Scientist: The target is a sulfurtransferase TusA family protein from Wenzhouxiangella, and the binder is a 113-residue nanobody. Both chains are numbered sequentially as shown.
Target: MKTPPGSPANTDPEFDRQLDVRGQDCPVPALQARRCLDAMTAGQVLEVLATDPLAELDLQILCERLGHELLAARERAGELAIRIRVSGSRRAGAG
Starting binder: DVQLQASGGGSVQAGGSLRLSCVASQNLDFFGVMGWYRQVPGSQRERVALIGSRGSLNAGSVEGRFTISRDNAKNSIYLQMNNLKPEDSAVYYCRAFRGREYWGQGTQVTVSS

Folding the sequences together gives this model.
Amino acid sequence: MKTPPGSPANTDPEFDRQLDVRGQDCPVPALQARRCLDAMTAGQVLEVLATDPLAELDLQILCERLGHELLAARERAGELAIRIRVSGSRRAGAG
Amino acid sequence: DVQLQASGGGSVQAGGSLRLSCVASQNLDFFGVMGWYRQVPGSQRERVALIGSRGSLNAGSVEGRFTISRDNAKNSIYLQMNNLKPEDSAVYYCRAFRGREYWGQGTQVTVSS
Repeated sequence: MKTPPGSPANTDPEFDRQLDVRGQDCPVPALQARRCLDAMTAGQVLEVLATDPLAELDLQILCERLGHELLAARERAGELAIRIRVSGSRRAGAG
Repeated sequence: DVQLQASGGGSVQAGGSLRLSCVASQNLDFFGVMGWYRQVPGSQRERVALIGSRGSLNAGSVEGRFTISRDNAKNSIYLQMNNLKPEDSAVYYCRAFRGREYWGQGTQVTVSS
């Protein structure tokens, strides 16, 4: 059962949106995360739930390319919770 | 305060091997992703390899020749570099992330043909 349209799926004050891609393999987690991030505004935080061991690395690469900031990756019961802050300016190419 | 110390660089003949080490001042669980980057003068830093909590990736240019690894007991990551080529000559930096990026001081690798 999906939540009603327009309802934020945010039960933790440390993130604004959650994307659940557990059970999905590369490249799906990064592709779905990009769609979410592109629809979010600067300063908002996306939490990505993943089980693919490469998802964290793919998301770090995505953040470097798009200028977003990977804040943390935490393991919870064998799953990864990865948090990304949307940036208003890209950092790729500045380094 | 977070500090990273890279070491293990040196001079080697083409086809040789080196092992770089990066010791962190914190447990590696403190960080999410760590990695190795390299830079030749006049160029931007190039990603060489990344390691996370459960996996690793290499850049295509070093695929099959370099292996990144971690040792949580020693708060260290390593880069085993085999079959070195002159184009691998660069200053190598370790990098870590936690809310922001952290860089180690570089270690020079020089590969003679």
How does the starting design sit?

Colleague: It lies across a helical stretch of the target, residues 53 to 64, and reaches nearby strands. Two binder arginines, Arg47 in the framework and Arg95 in CDR3, form salt bridges with target Glu64, and framework Tyr37 hydrogen-bonds to the same residue. In CDR2, Leu50 and Leu57 lie against greasy helix residues, Ser53 hydrogen-bonds to target Glu56, and Arg54 reaches the backbone of target Thr51 and Gly78. CDR1 adds Val33, and CDR3 adds Phe97 against target Gln60. Nothing here has been measured in a lab: the structures are computed, and each effect is judged by how favorably a structure prediction model rates the interface.

Scientist: The first step is Val33Gly in CDR1. What does the valine do?

Colleague: Val33 rests on target Glu56, Leu57 and Gln60. Losing it is predicted to be neutral, so the starting design remains the best design so far. Gly33 only grazes target Leu54, and the whole pose differs. Perhaps the altered pose makes up for the missing side chain, but the contacts don't settle it.

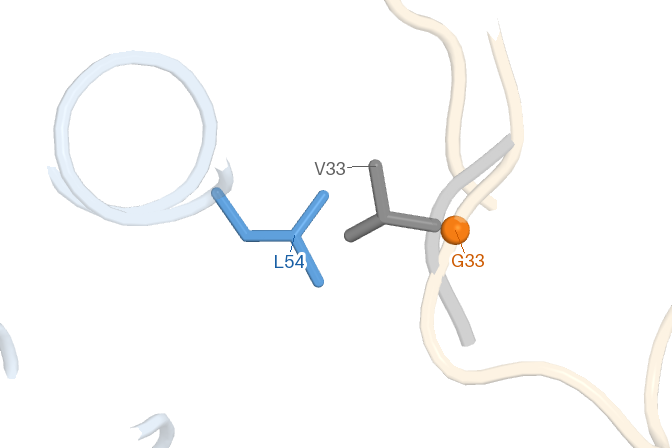
Val33Gly, with the old side chain gray, the new residue orange and target Leu54 blue. Only one of the repeated predictions is pictured each time, with dashes for its possible hydrogen bonds; the text counts only contacts that most of the models share.

Scientist: Next, three mutations to the starting design at once: Gly32Phe in CDR1, with Leu50Ile and Ser56Tyr in CDR2.

Colleague: Gly32 lightly touches target Glu56, Leu50 covers target Ile61, and Ser56 brushes target Leu54 and Leu57. Together the changes are predicted to be deleterious, and the starting design stands. The model no longer places the binder with confidence, so there are no new contacts to read. Two of the newcomers are bulky aromatics replacing very small residues, so crowding is a plausible cause, though the set can't be untangled.

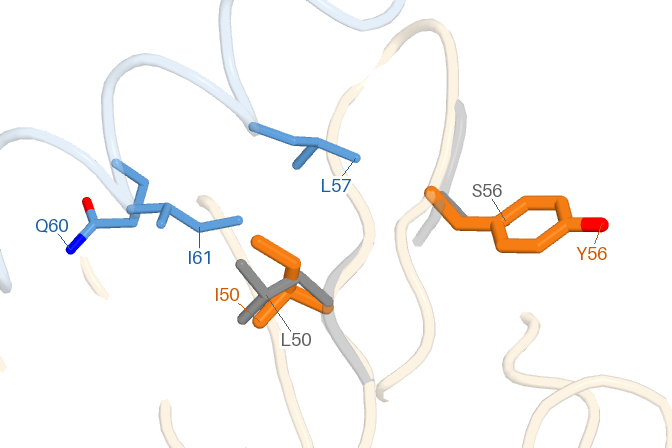
Leu50Ile and Ser56Tyr, with target Leu57, Gln60 and Ile61.

Scientist: What about Ile51Tyr alone, again on the starting design?

Colleague: Ile51, in CDR2, makes only slight contact with target Leu57. Computed binding goes down with tyrosine, and the mutation is dropped. Here too the predicted placement becomes uncertain. Tyrosine is larger and more polar than isoleucine, which may not suit this spot.

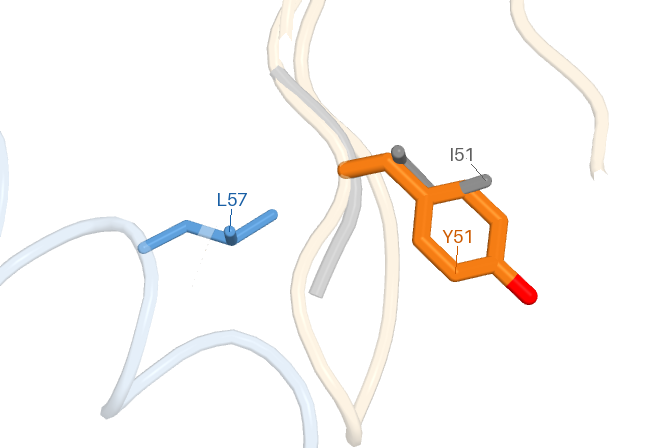
Ile51Tyr, with target Leu57.

Scientist: Then Asp29Ser in CDR1 with Gly52Ala and Leu57Val in CDR2?

Colleague: Asp29 has no steady contact with the target. Gly52 skims target Glu56 and Leu57, while the binder's Leu57 covers target Leu54 and Leu57. The trio is predicted to be harmless, neither gain nor loss, so the starting design is still the one to beat. Ala52 now rests on target Leu57, and Val57 on target Pro53 and Leu54, but the pose shifts and Arg54 loses its hydrogen bonds to the backbone of target Thr51 and Gly78. New greasy contacts may be offsetting lost polar ones.

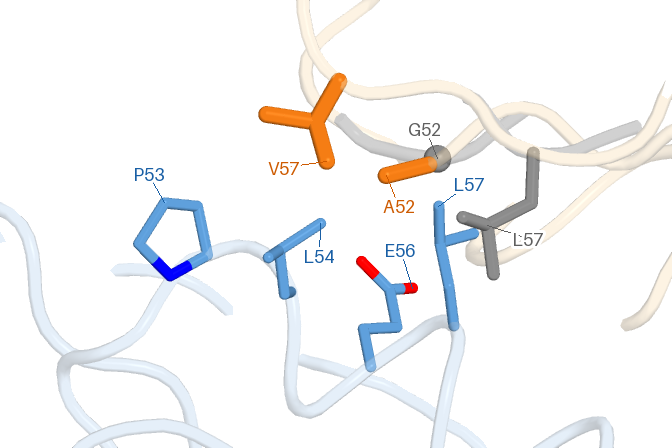
Leu57Val and Gly52Ala, with target Pro53, Leu54, Glu56 and Leu57.

Scientist: The next step keeps Gly52Ala and Leu57Val but pairs them with Gly32Ile, leaving Asp29 alone.

Colleague: The old contacts are the ones already described: light touches from Gly32 and Gly52, and a firmer greasy one from Leu57. This version is predicted to be harmful, and the starting design holds. No trustworthy placement comes out. Since the same pair is tolerated beside Asp29Ser, suspicion falls on the bulkier Ile32, but that isn't proof.

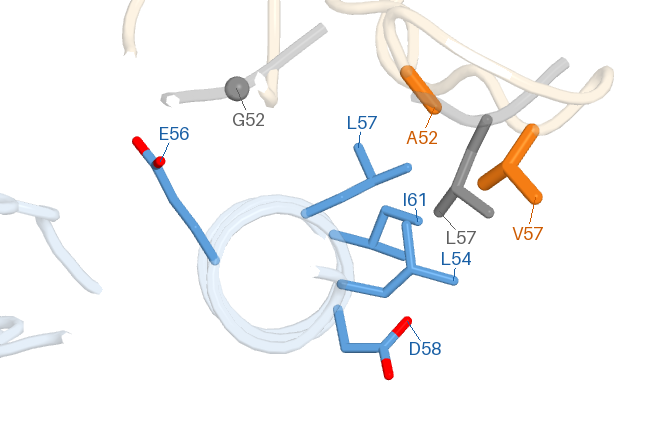
Leu57Val and Gly52Ala, with target Leu54, Glu56, Leu57, Asp58 and Ile61.

Scientist: Gly55Thr, by itself, on the starting design?

Colleague: Gly55, in CDR2, just grazes target Pro53 and Leu57. The prediction is neutral, and the mutation isn't carried forward. Thr55 does settle against target Pro53, Leu54 and Leu57, so added contact alone doesn't guarantee a modelled improvement.

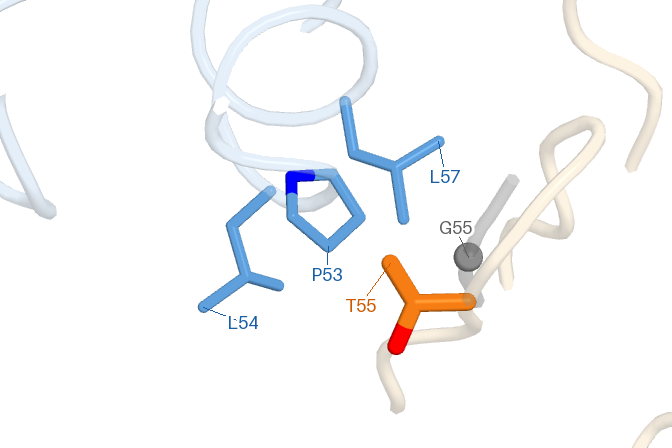
Gly55Thr, with target Pro53, Leu54 and Leu57.

Scientist: Now Gly32Ala, Ser53Ile and Ser56Thr together.

Colleague: Gly32 and Ser56 touch the target lightly. Ser53 hydrogen-bonds to target Glu56 through both its backbone and its side chain. This combination is predicted to be strongly beneficial, and it becomes the best design so far. Ile53 keeps the backbone hydrogen bond, gives up the side-chain one, and spreads over target Glu56, Ala73, Arg74, Glu75 and Leu80. Gly99 also gains a backbone hydrogen bond with target Leu70. The larger greasy surface at 53 may help, but the three changes aren't separated.

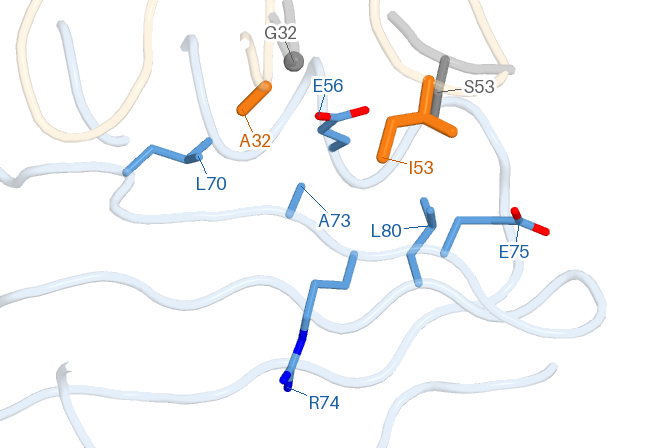
Ser53Ile and Gly32Ala, with target Glu56, Leu70, Ala73, Arg74, Glu75 and Leu80.

Scientist: On that new design, Gly55Ser comes with Arg98Leu in CDR3.

Colleague: Gly55 still only grazes target Pro53 and Leu57, and Arg98 lightly meets target Leu70 and Leu71. The pair brings a predicted loss, so neither is kept. Ser55 gains a hydrogen bond to the backbone of target Pro53 and contact with Leu54, whereas Leu98 has no steady contact. The lost arginine contact might matter, but the contacts don't really explain the result.

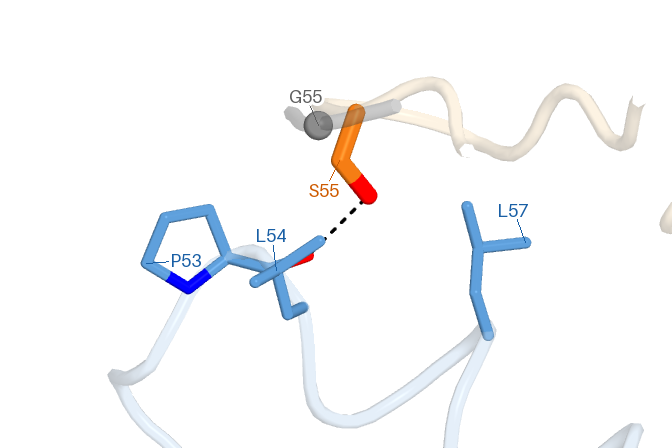
Gly55Ser, with target Pro53, Leu54 and Leu57.

Scientist: Ile53Val with Gly99Thr?

Colleague: Ile53 is the broad greasy contact just described, and Gly99 holds the backbone hydrogen bond with target Leu70. The modelled interaction gets much weaker, and the best design so far is unchanged. Val53 keeps most of its contacts but loses target Arg74, and Thr99 merely brushes Glu69, Leu70 and Leu71 without the hydrogen bond. That missing bond is a likely contributor, though the shorter valine could be another.

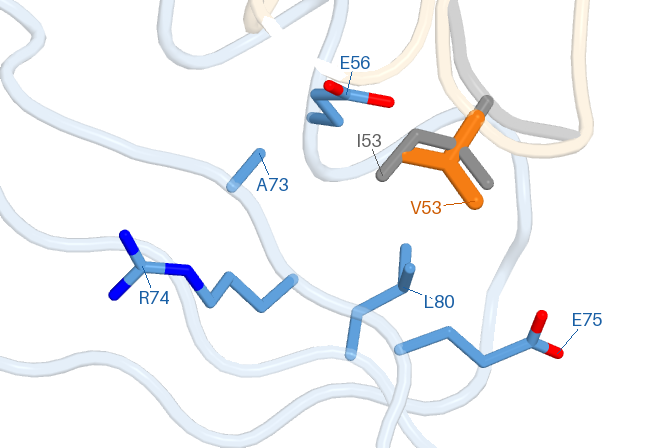
Ile53Val, with target Glu56, Ala73, Arg74, Glu75 and Leu80.

Scientist: Gly55Thr returns, this time with Arg100His in CDR3.

Colleague: Gly55 makes its usual faint contact, and Arg100 has no steady contact at all. Together they are predicted to be beneficial, and both are carried forward. Thr55 again covers target Pro53, Leu54 and Leu57, while His100 touches nothing steadily. The threonine's extra contact is the visible change, but histidine's share is unknown.

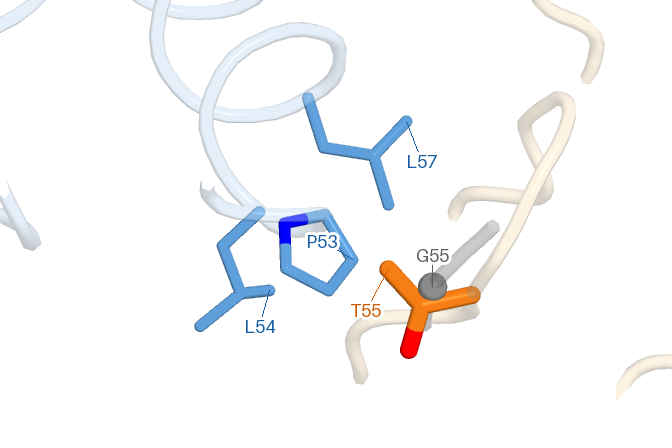
Gly55Thr, with target Pro53, Leu54 and Leu57.

Scientist: And Val33Gly, also seen before, on this updated design?

Colleague: Val33 covers target Glu56, Leu57 and Gln60, as it did at the start. This time the mutation is predicted to be helpful, and Gly33 joins the best design so far. Gly33 itself barely meets Gln60, but Ala32 and Phe97 now both rest on target Leu70. Removing the side chain may let its neighbors settle closer. The value of a mutation evidently depends on the design around it.

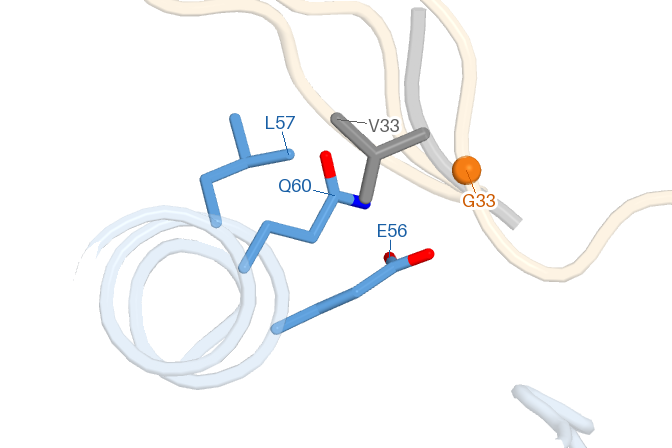
Val33Gly, with target Glu56, Leu57 and Gln60.

Scientist: Phe97Leu in CDR3?

Colleague: Phe97 sits on target Gln60 and Leu70. Computed binding goes up with leucine, which is kept. Leu97 meets the same two residues, so the contact list doesn't explain the gain; it shows only that an aromatic ring isn't needed here.

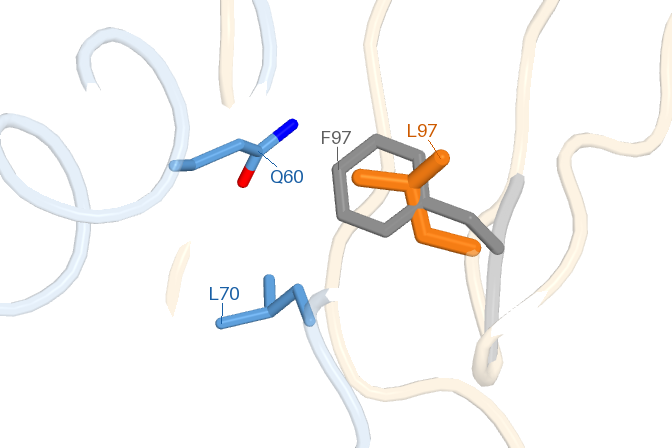
Phe97Leu, with target Gln60 and Leu70.

Scientist: Leu50Pro in CDR2?

Colleague: Leu50 now lies against target Leu57, Gln60 and Ile61. Proline is predicted to be severely harmful, and Leu50 stays. The confident placement disappears. Proline is rigid and offers less greasy surface than leucine, either of which could be to blame.

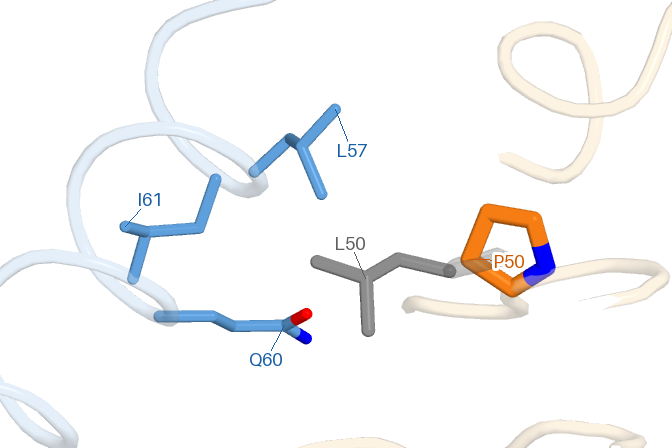
Leu50Pro, with target Leu57, Gln60 and Ile61.

Scientist: Then Ile53Arg with Thr55Leu.

Colleague: Ile53 has its backbone hydrogen bond to target Glu56 and its wide greasy contact, and Thr55 covers target Pro53, Leu54 and Leu57. A large predicted loss follows, so both are rejected. The binder is no longer placed reliably. Putting a charge where a greasy side chain sat is a plausible problem, but Leu55 can't be cleared.

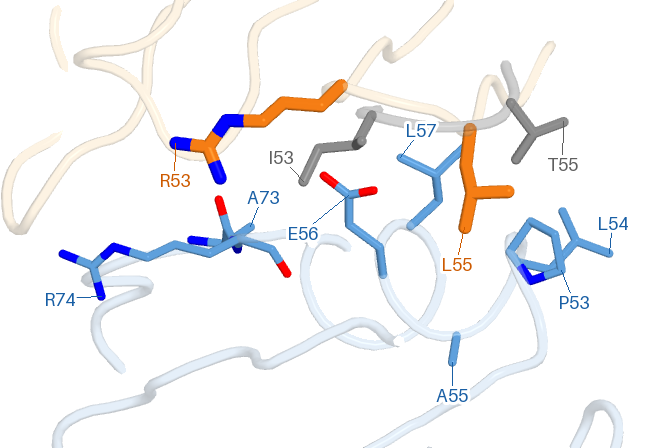
Ile53Arg and Thr55Leu, with target Pro53, Leu54, Ala55, Glu56, Leu57, Ala73 and Arg74.

Scientist: Ile53Asn, on its own?

Colleague: The same Ile53 contacts are at stake. Asparagine is predicted to be strongly deleterious, and isoleucine remains. Once more the pose is lost. Asn53 is polar and smaller, so it probably can't replace the greasy cover.

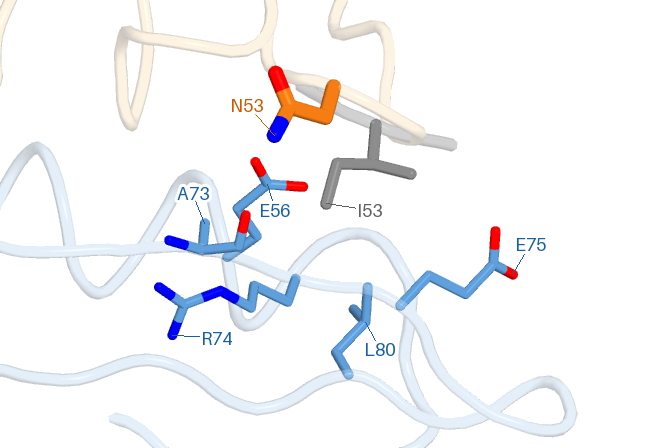
Ile53Asn, with target Glu56, Ala73, Arg74, Glu75 and Leu80.

Scientist: And Ile53Pro?

Colleague: Again Ile53's contacts are what could be lost. The modelled interaction gets far weaker, and the mutation is discarded. No dependable pose survives. Proline's backbone has no N–H to offer a hydrogen bond, and its side chain is smaller than isoleucine's, so both kinds of contact may suffer.

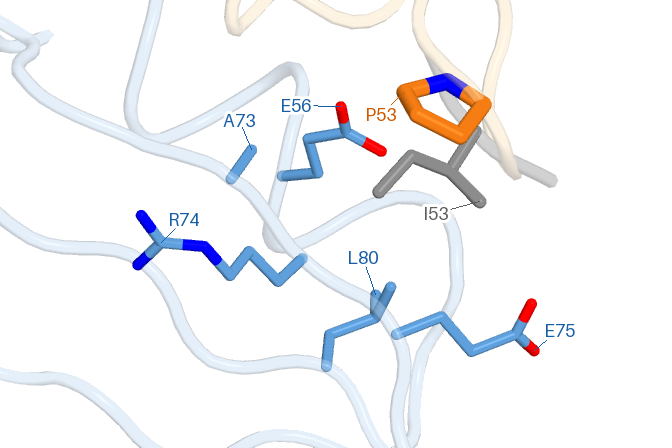
Ile53Pro, with target Glu56, Ala73, Arg74, Glu75 and Leu80.

Scientist: So which design ends up on top?

Colleague: The one reached with Phe97Leu. It carries Gly32Ala, Val33Gly, Ser53Ile, Gly55Thr, Ser56Thr, Phe97Leu and Arg100His, and is predicted to be far better than the start, with a confident modelled interface.
Final binder: DVQLQASGGGSVQAGGSLRLSCVASQNLDFFAGMGWYRQVPGSQRERVALIGIRTTLNAGSVEGRFTISRDNAKNSIYLQMNNLKPEDSAVYYCRALRGHEYWGQGTQVTVSS

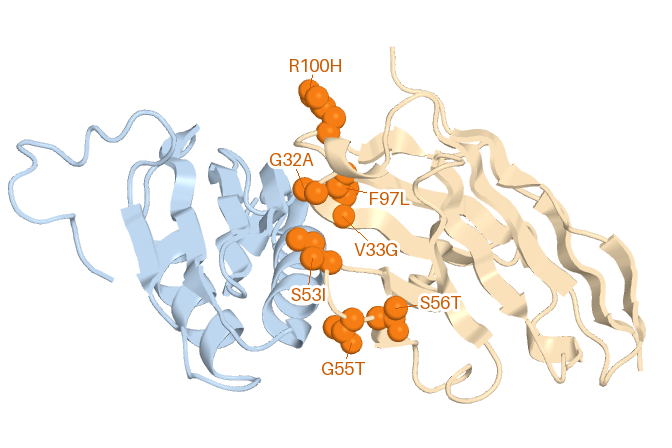
The whole final complex, with the target pale blue, the binder pale orange and the side chains that differ from the start as orange spheres.

Scientist: What does this target want from a binder?

Colleague: The predictions favor a greasy CDR2 over the target's helix and neighboring strand. Position 53 looks most demanding: isoleucine is preferred, asparagine and proline each fail alone, and valine and arginine fail in company. Leucine suits position 50, where proline is costly. Threonine at 55 adds contact with target Pro53, Leu54 and Leu57, yet is neutral on the starting design and helpful only later, alongside Arg100His.

In CDR1, small residues look safer: alanine at 32 belongs to the best design, while both sets with a bulky residue there do worse, and glycine at 33 helps only in the later design. In CDR3, leucine at 97 is favored over phenylalanine, and glycine at 99 is worth keeping for its backbone hydrogen bond with target Leu70, though its replacement was never tried alone.

Arg47, Arg95 and Tyr37 meet target Glu64 in both the first and final models, and Arg54 reaches the backbone of Thr51 and Gly78 and, in the final one, pairs with target Glu75. None of these four was mutated, so their importance is inferred from charge and contact. The things to avoid are proline at 50 or 53, polar replacements at 53, and probably bulk at 32. Whether any of these designs truly binds is still unknown.